Minibinder variants against a nuclear transport factor 2 family protein

The target is a nuclear transport factor 2 family protein from Halomonadaceae.

Target sequence: MEGTVHEKLLETRRQWYAAYIEGNVGQLDHIESDDFVLINEAGLQGKLDQLGNIAEAVAAGQWFARGSRAEDVTLRVLPLDDVVSIYGQGRIAEHDRSRPWLHFSELWCKENGEWRVLTLHFTTASAAA

Starting binder sequence: SFEDLSPAEQREKLRAMYLEVAAGARAGKTDPPFQRARREFAEVLDIYSRQQGNPNRREFLIFYR

The two are predicted to dock like this:
């Protein structure tokens, strides 16, 4: 089963979203490729911009509330030889905030025996999944 | 100055700075040396972001998954 073959990838992905929600830029720096790019309606943001913005927000006390979690309502894993595409619909659920659902796409690759995320692209979904 | 560094040197310097700021924030630091480090980091990040075409980088914080 493809899920079993990619158990390590999905575990790394869980760690990535946990680190993101926590604002753990050290762990994000480890999991994200040096060429990582985040893309959305506002534009394109490279790895160092993303991590710098997160570090600044954490220092200002303006990051996700405790207990926040990633919620994926649909998720598909598409292996493409050396890389894996993971895409679906999801959001970061926060207790006291209504956050929009997002369509997202992630590209992952193995670098030196470890899974690293190369890109995250997301847009606001027009309707709840 | 930061702008005179090569692209690789700029990336290395910025990475070191955000790791220091995040670690200090996680440790609850509020002392004047830490506050100076935060300000210096914000200034360097602004310069780097403008070079990458992101002159209003704070607006990008609203695009998180």
């Amino acid at each position: 089963m493809e899920g079993t073959v990619h158990e390590k990838l999905l575990e790394t992905r869980r760690q990535w979203y946990a680190a993101y929600i926590e604002g753990n830029v050290g762990q994000l720096d480890h999991i994200e490729s040096d060429d990582f790019v985040l893309i959305n309606e506002a534009g394109l943001q490279g790895k160092l911009d993303q991590l710098g913005n997160i570090a600044e927000a954490v220092a200002a006390g303006q990051w996700f509330a405790r207990g926040s979690r990633a919620e994926d309502v649909t998720l598909r894993v598409l292996p493409l030889d050396d890389v894996v595409s993971i895409y679906g619909q999801g959001r970061i659920a926060e207790h006291d905030r209504s956050r929009p659902w997002l369509h997202f796409s992630e590209l992952w690759c193995k670098e030196n025996g470890e899974w690293r995320v190369l890109t995250l692209h997301f847009t606001t979904a027009s309707a709840a999944a | 100055s930061f702008e005179d560094l090569s692209p690789a040197e700029q990336r290395e310097k910025l990475r070191a700075m955000y790791l220091e700021v995040a670690a200090g924030a996680r440790a609850g630091k509020t002392d004047p040396p830490f506050q100076r480090a935060r300000r210096e980091f914000a200034e360097v990040l602004d310069i780097y972001s403008r070079q990458q075409g992101n002159p209003n980088r704070r607006e990008f914080l609203i695009f998180y998954r």

All structures and outcomes here come from computed predictions of the interface, not from measurements.

Trial 1 makes A22G in the binder's first helix and S49R in its second, for a large predicted gain over the start. S49 hydrogen bonds to target D49, whereas the longer, positive R49 hydrogen bonds to target N53 and forms a salt bridge with E56. Position 22 only grazes target V25 and A55 with or without its methyl group. The two changes arrive together, so neither can take the credit alone. Both carry forward into the reference, the running best design on which each later trial is built.

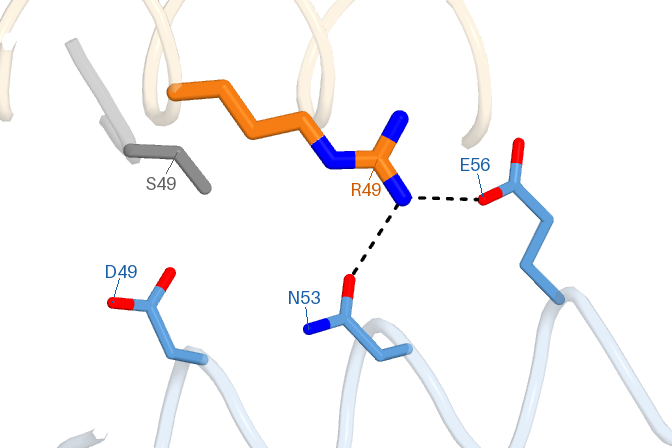
S49R beside target D49, N53 and E56, with the old side chain gray, the new one orange and target residues blue. These views use one predicted model apiece and draw its polar contacts as dashes; only those that persist from model to model count as bonds in the text.

Trial 2, Y18I in the first helix, scores above the reference. The tyrosine lies against target V25, D29, L48, L51 and G52 and hydrogen bonds to D29. Isoleucine gives up D29 but keeps the rest, while binder R15 gains contact with target L48 and binder L19 with target V25. A compact aliphatic side chain may suit this mostly nonpolar patch and let its neighbours settle closer. Y18I is kept.

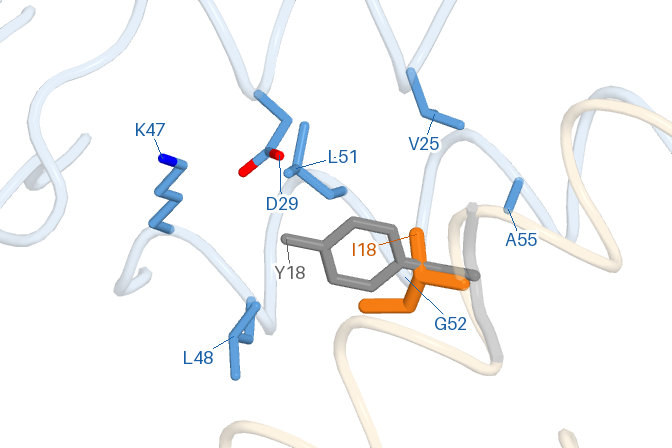
Y18I among target V25, D29, L48, L51 and G52.

Trial 3 places A42L in the second helix and scores level with the reference. Alanine hardly reaches target E56, and leucine rests against it. Extra nonpolar contact with a charged side chain seems to add little here, and the reference stays as it is.

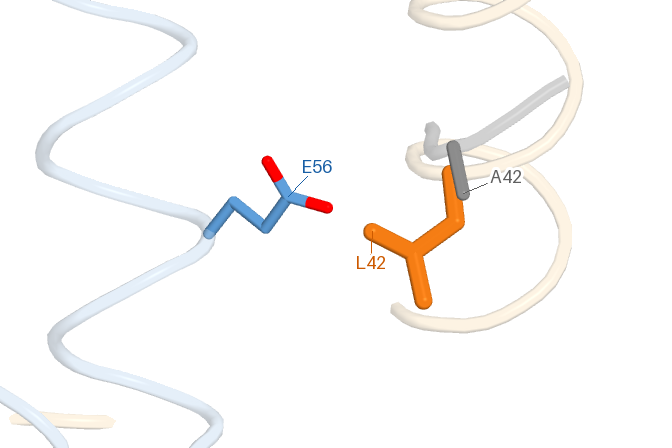
A42L next to target E56.

Trial 4 combines V21R in the first helix with Y64M in the C-terminal tail, and the result is a predicted loss. V21 only brushes target A59, while R21 forms a salt bridge with target E56. Y64 sits against target W63, F64 and R99 and hydrogen bonds to R99; methionine touches target Y20 and W63 and lacks that bond. Binder R49 and R65 gain contacts, but binder R38 loses target A59 and binder F41 loses target A55. Either the missing tyrosine or the disturbed second helix could outweigh the new salt bridge. Neither change is kept.

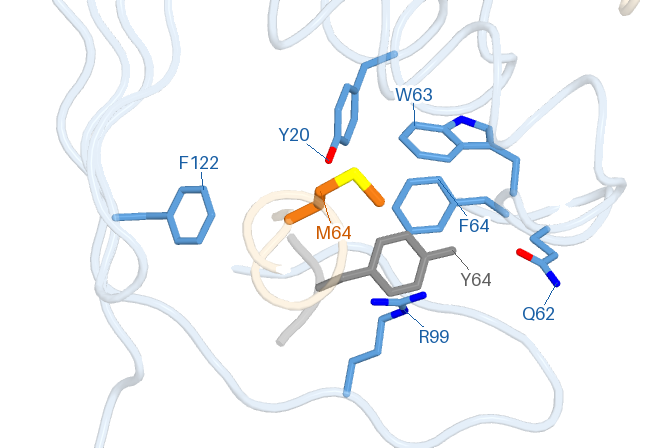
Y64M with target Y20, W63, F64 and R99.

Trial 5 pairs A42L with I62F in the third helix, with no clear predicted gain or loss. L42 again leans on target E56. I62 has a backbone hydrogen bond with target Y20, whereas F62 merely skims target F64, and binder I18 loses contact with target L48. The ring appears to find no snug site, and the reference stands.

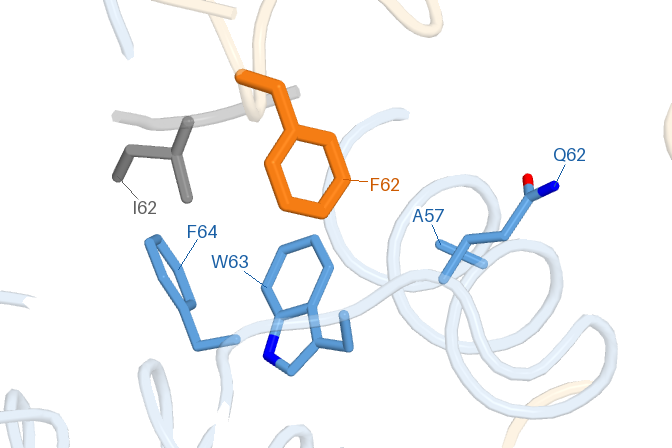
I62F near target Q62, W63 and F64, with the old binder laid onto the new pose.

Trial 6 introduces R38P and Y48L, both in the second helix, and scores far below the reference. Beforehand, R38 lies against target A59 and hydrogen bonds to its backbone, and Y48 contacts target L48. The variant cannot be placed on the target with confidence, so its contacts are unknown. Proline lacks a backbone NH and tends to disrupt helices, which makes it a plausible cause, but loss of the tyrosine may also matter. Both changes are dropped.

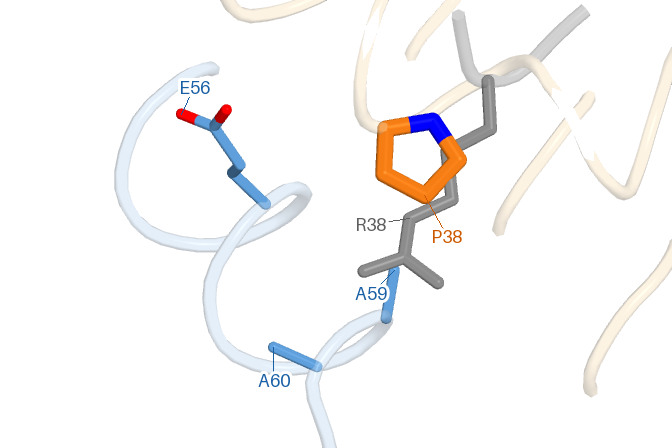
R38P near target E56, A59 and A60, with the variant laid onto the earlier design's pose.

Trial 7 makes I62F alone and leaves the score about unchanged. The backbone hydrogen bond with target Y20 is again absent, and this time the ring lies against target R97. Its different placement from trial 5 suggests that this end of the binder has no single preferred arrangement. I62 stays.

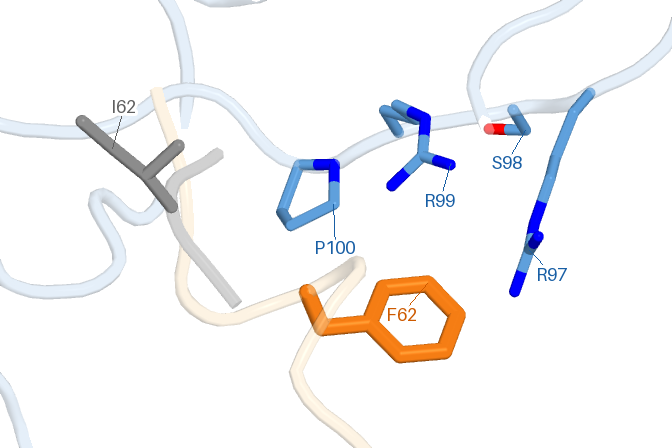
I62F with target R97, S98, R99 and P100, the old binder laid onto the new pose.

In trial 8, L61F in the third helix and Y64F in the tail together score about the same as the reference. F61 keeps the leucine's contact with target N53 and adds W63. Binder position 64, now without its hydroxyl, leaves target W63, F64 and R99 for I92. One set of contacts may simply substitute for another, and neither change carries forward.

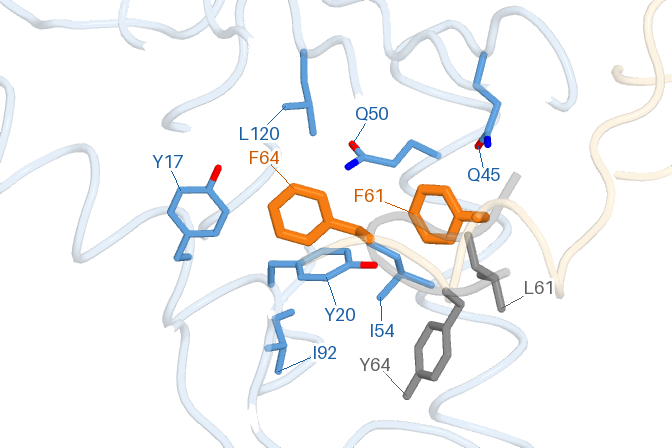
Y64F and L61F with target Y17, Y20, I54 and I92, the old binder laid onto the new pose.

Trial 9, N54Q in the loop between the second and third helices, is neutral in the prediction. Asparagine makes only glancing contact with target L44 and D49, and glutamine, one methylene longer, settles against D49. The amide chemistry is the same and the added reach apparently brings little, so N54 remains.

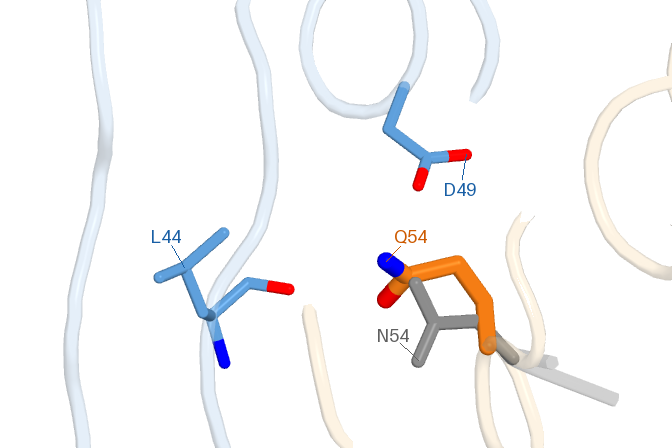
N54Q beside target L44 and D49.

Trial 10 makes F63V in the tail and scores on a par with the reference. The phenylalanine rests on target Y20, while valine only grazes target L38, N40, Q45 and F122. Binder R65 meanwhile gains packing and a hydrogen bond with target Y17, though it also nears the like charge of target R13. The tail may be rearranging enough to offset the lost ring. The change is not kept.

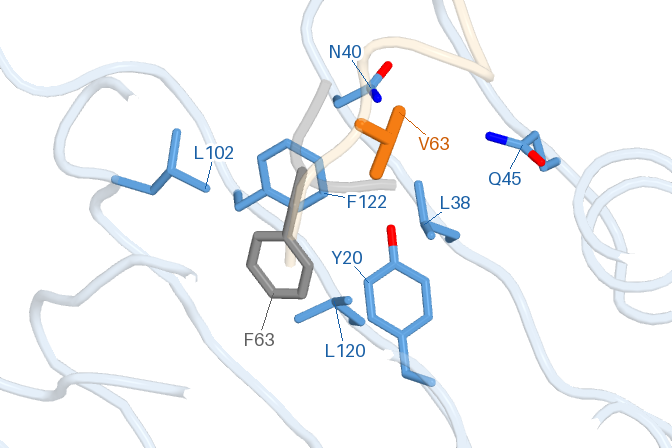
F63V among target Y20, L38, N40, Q45 and F122.

Trial 11, L14N in the first helix, gives a predicted loss. Leucine sits against target L48, asparagine scarcely reaches it, and binder Y48 loses its contact with the same residue. A shorter, polar amide is probably a poor cover for this nonpolar side chain. L14 is retained.

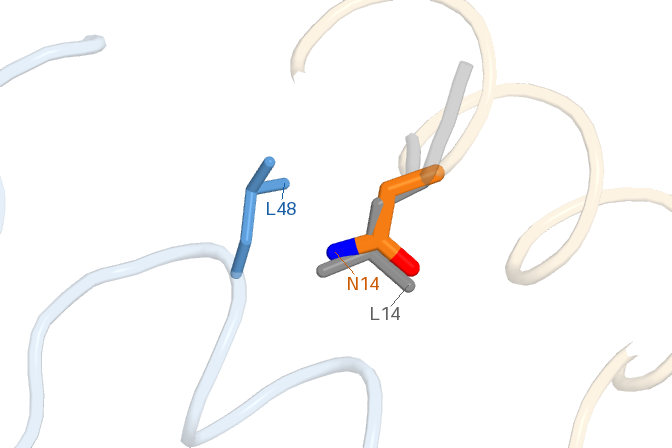
L14N next to target L48.

Trial 12 brings L45K and Q52R into the second helix, and the score holds about steady. K45 keeps the leucine's contact with target G52 and adds a hydrogen bond to N53 and a salt bridge with E56. Binder R49, however, loses its own salt bridge with E56, so the lysine seems to take over an existing interaction. Position 52 of the binder has no consistent target contact in either form. The reference is unchanged.

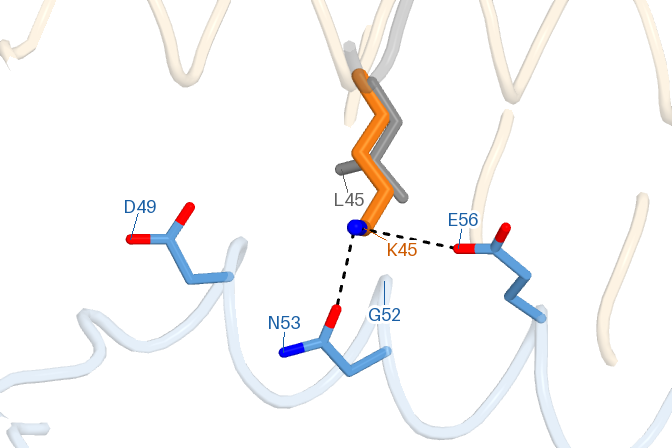
L45K with target D49, G52, N53 and E56.

Trial 13 joins A42L with R49S, both in the second helix, for a predicted gain. The restored serine trades the arginine's bonds to target N53 and E56 for a hydrogen bond to target D49, and L42 lies against E56. The binder shifts on the target: its R38 exchanges the hydrogen bond to target A59 for a salt bridge with E56, its Y48 gains target D49, and its R65 nears target R13. Since A42L alone is neutral in trial 3, the gain seems to need R49S, perhaps because it frees E56 for R38. The result also hints that A22G matters in trial 1, although that change is never tested alone. This variant becomes the reference.

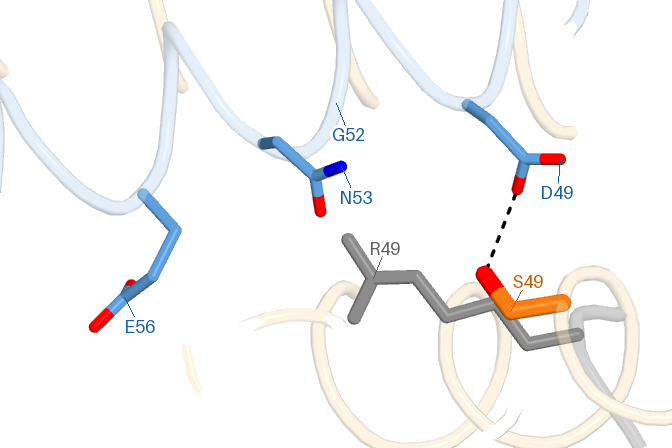
R49S with target D49, G52, N53 and E56.

Trial 14 makes A25Y in the first helix, and the predicted loss is large. Alanine fits against target V58 and A59. Tyrosine keeps both contacts and adds a hydrogen bond to the V58 backbone, but binder R38 loses its salt bridge with target E56, and binder R65 loses target L102 and F122. The bulky ring probably pushes the binder out of position at a spot sized for a methyl group. A25 stays.

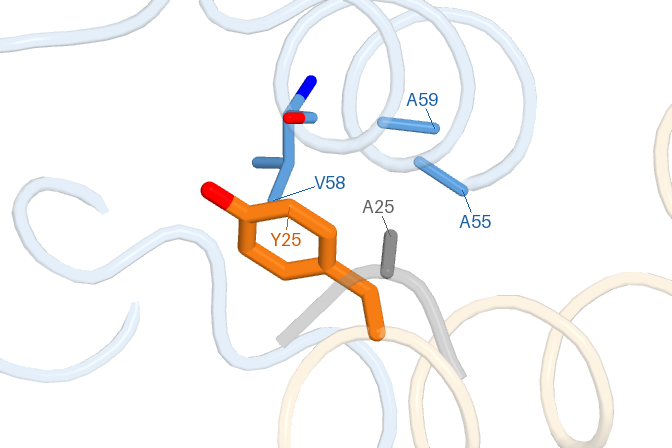
A25Y against target A55, V58 and A59.

Trial 15, with R38V in the second helix and F60L in the third, scores below the reference. Valine holds neither the arginine's salt bridge with target E56 nor its contact with A59. Leucine still covers target A42, G43 and Q45 but misses L44, which the ring reaches. Binder R57 picks up a salt bridge with target E56, while binder R65 loses target Y17 and Y20. Both smaller side chains give up contacts, so either could be responsible, and neither is kept.

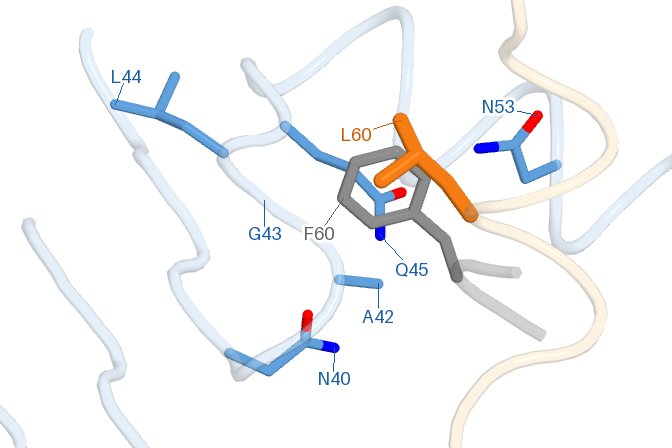
F60L over target A42, G43, L44 and Q45.

Trial 16 combines A27Q in the first helix with Y64F in the tail and roughly ties with the reference. Position 27 makes no lasting target contact before or after. Y64 touches target Y20, W63 and F64, and phenylalanine retains only Y20. Binder F41 also loses target E56, and binder R65 moves away from target R13 and Y17. The contacts do not explain why this costs so little. The reference stands.

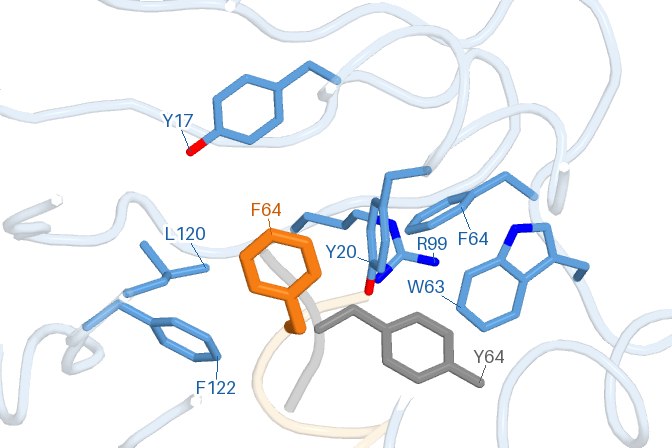
Y64F with target Y17, Y20, W63 and F64.

Trial 17 pairs R38Y in the second helix with Y64F and yields a predicted loss. Y38 still touches target A59 but has no positive charge to pair with target E56. The new phenylalanine keeps target Y20 and exchanges W63 and F64 for L38 and F122. Because variants carrying Y64F score level in trials 8 and 16, the lost salt bridge is the likelier cause, though R38Y is not tested alone. Neither change is kept.

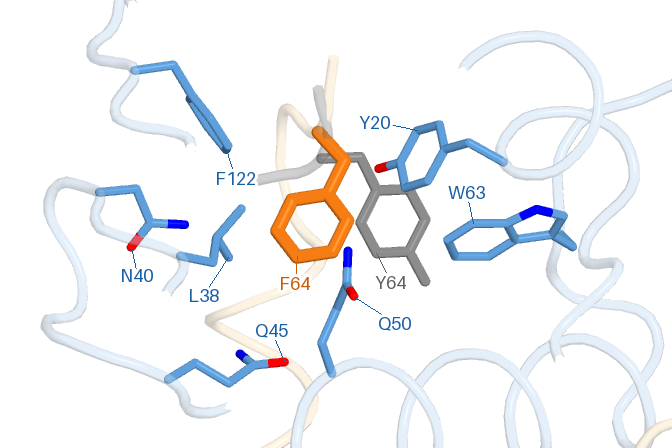
Y64F with target Y20, L38, W63 and F122.

The best design overall is that of trial 13. It differs from the start by Y18I, A22G and A42L, scores far above it, and has a confidently predicted interface.

Final binder sequence: SFEDLSPAEQREKLRAMILEVGAGARAGKTDPPFQRARREFLEVLDIYSRQQGNPNRREFLIFYR

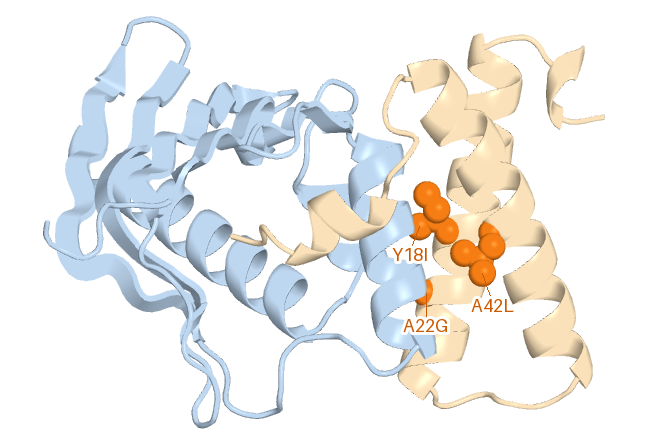
The whole final complex, with the target pale blue, the binder pale orange and the side chains that differ from the start as orange spheres.

Against this target, the predictions favor a first helix that lays aliphatic side chains over target V25, L48, L51 and G52. Binder L14, I18 and L19 do this, with binder R15 pairing with target D29 alongside. Isoleucine scores above tyrosine at 18, and leucine above asparagine at 14. Binder position 25, facing target V58 and A59, appears to need a small residue, and the best design also has glycine at 22.

In the second helix, the favored arrangement has binder F41 and L45 over target G52, binder R38 paired with target E56, binder L42 against that same glutamate, and binder S49 hydrogen bonded to target D49. Further along, binder F60 covers target A42 to Q45, and the tail meets aromatic target residues including Y20, W63 and F122. Several changes at binder positions 61 to 64 are tolerated, but none brings a predicted gain.

The predictions argue against bulk at binder position 25 and a polar residue at 14. Every variant that replaces R38 also scores lower, though each carries a second change. Variants that offer target E56 another positive partner, from binder position 21 or 45, score no higher, so a new salt bridge has to be weighed against the contacts lost with it.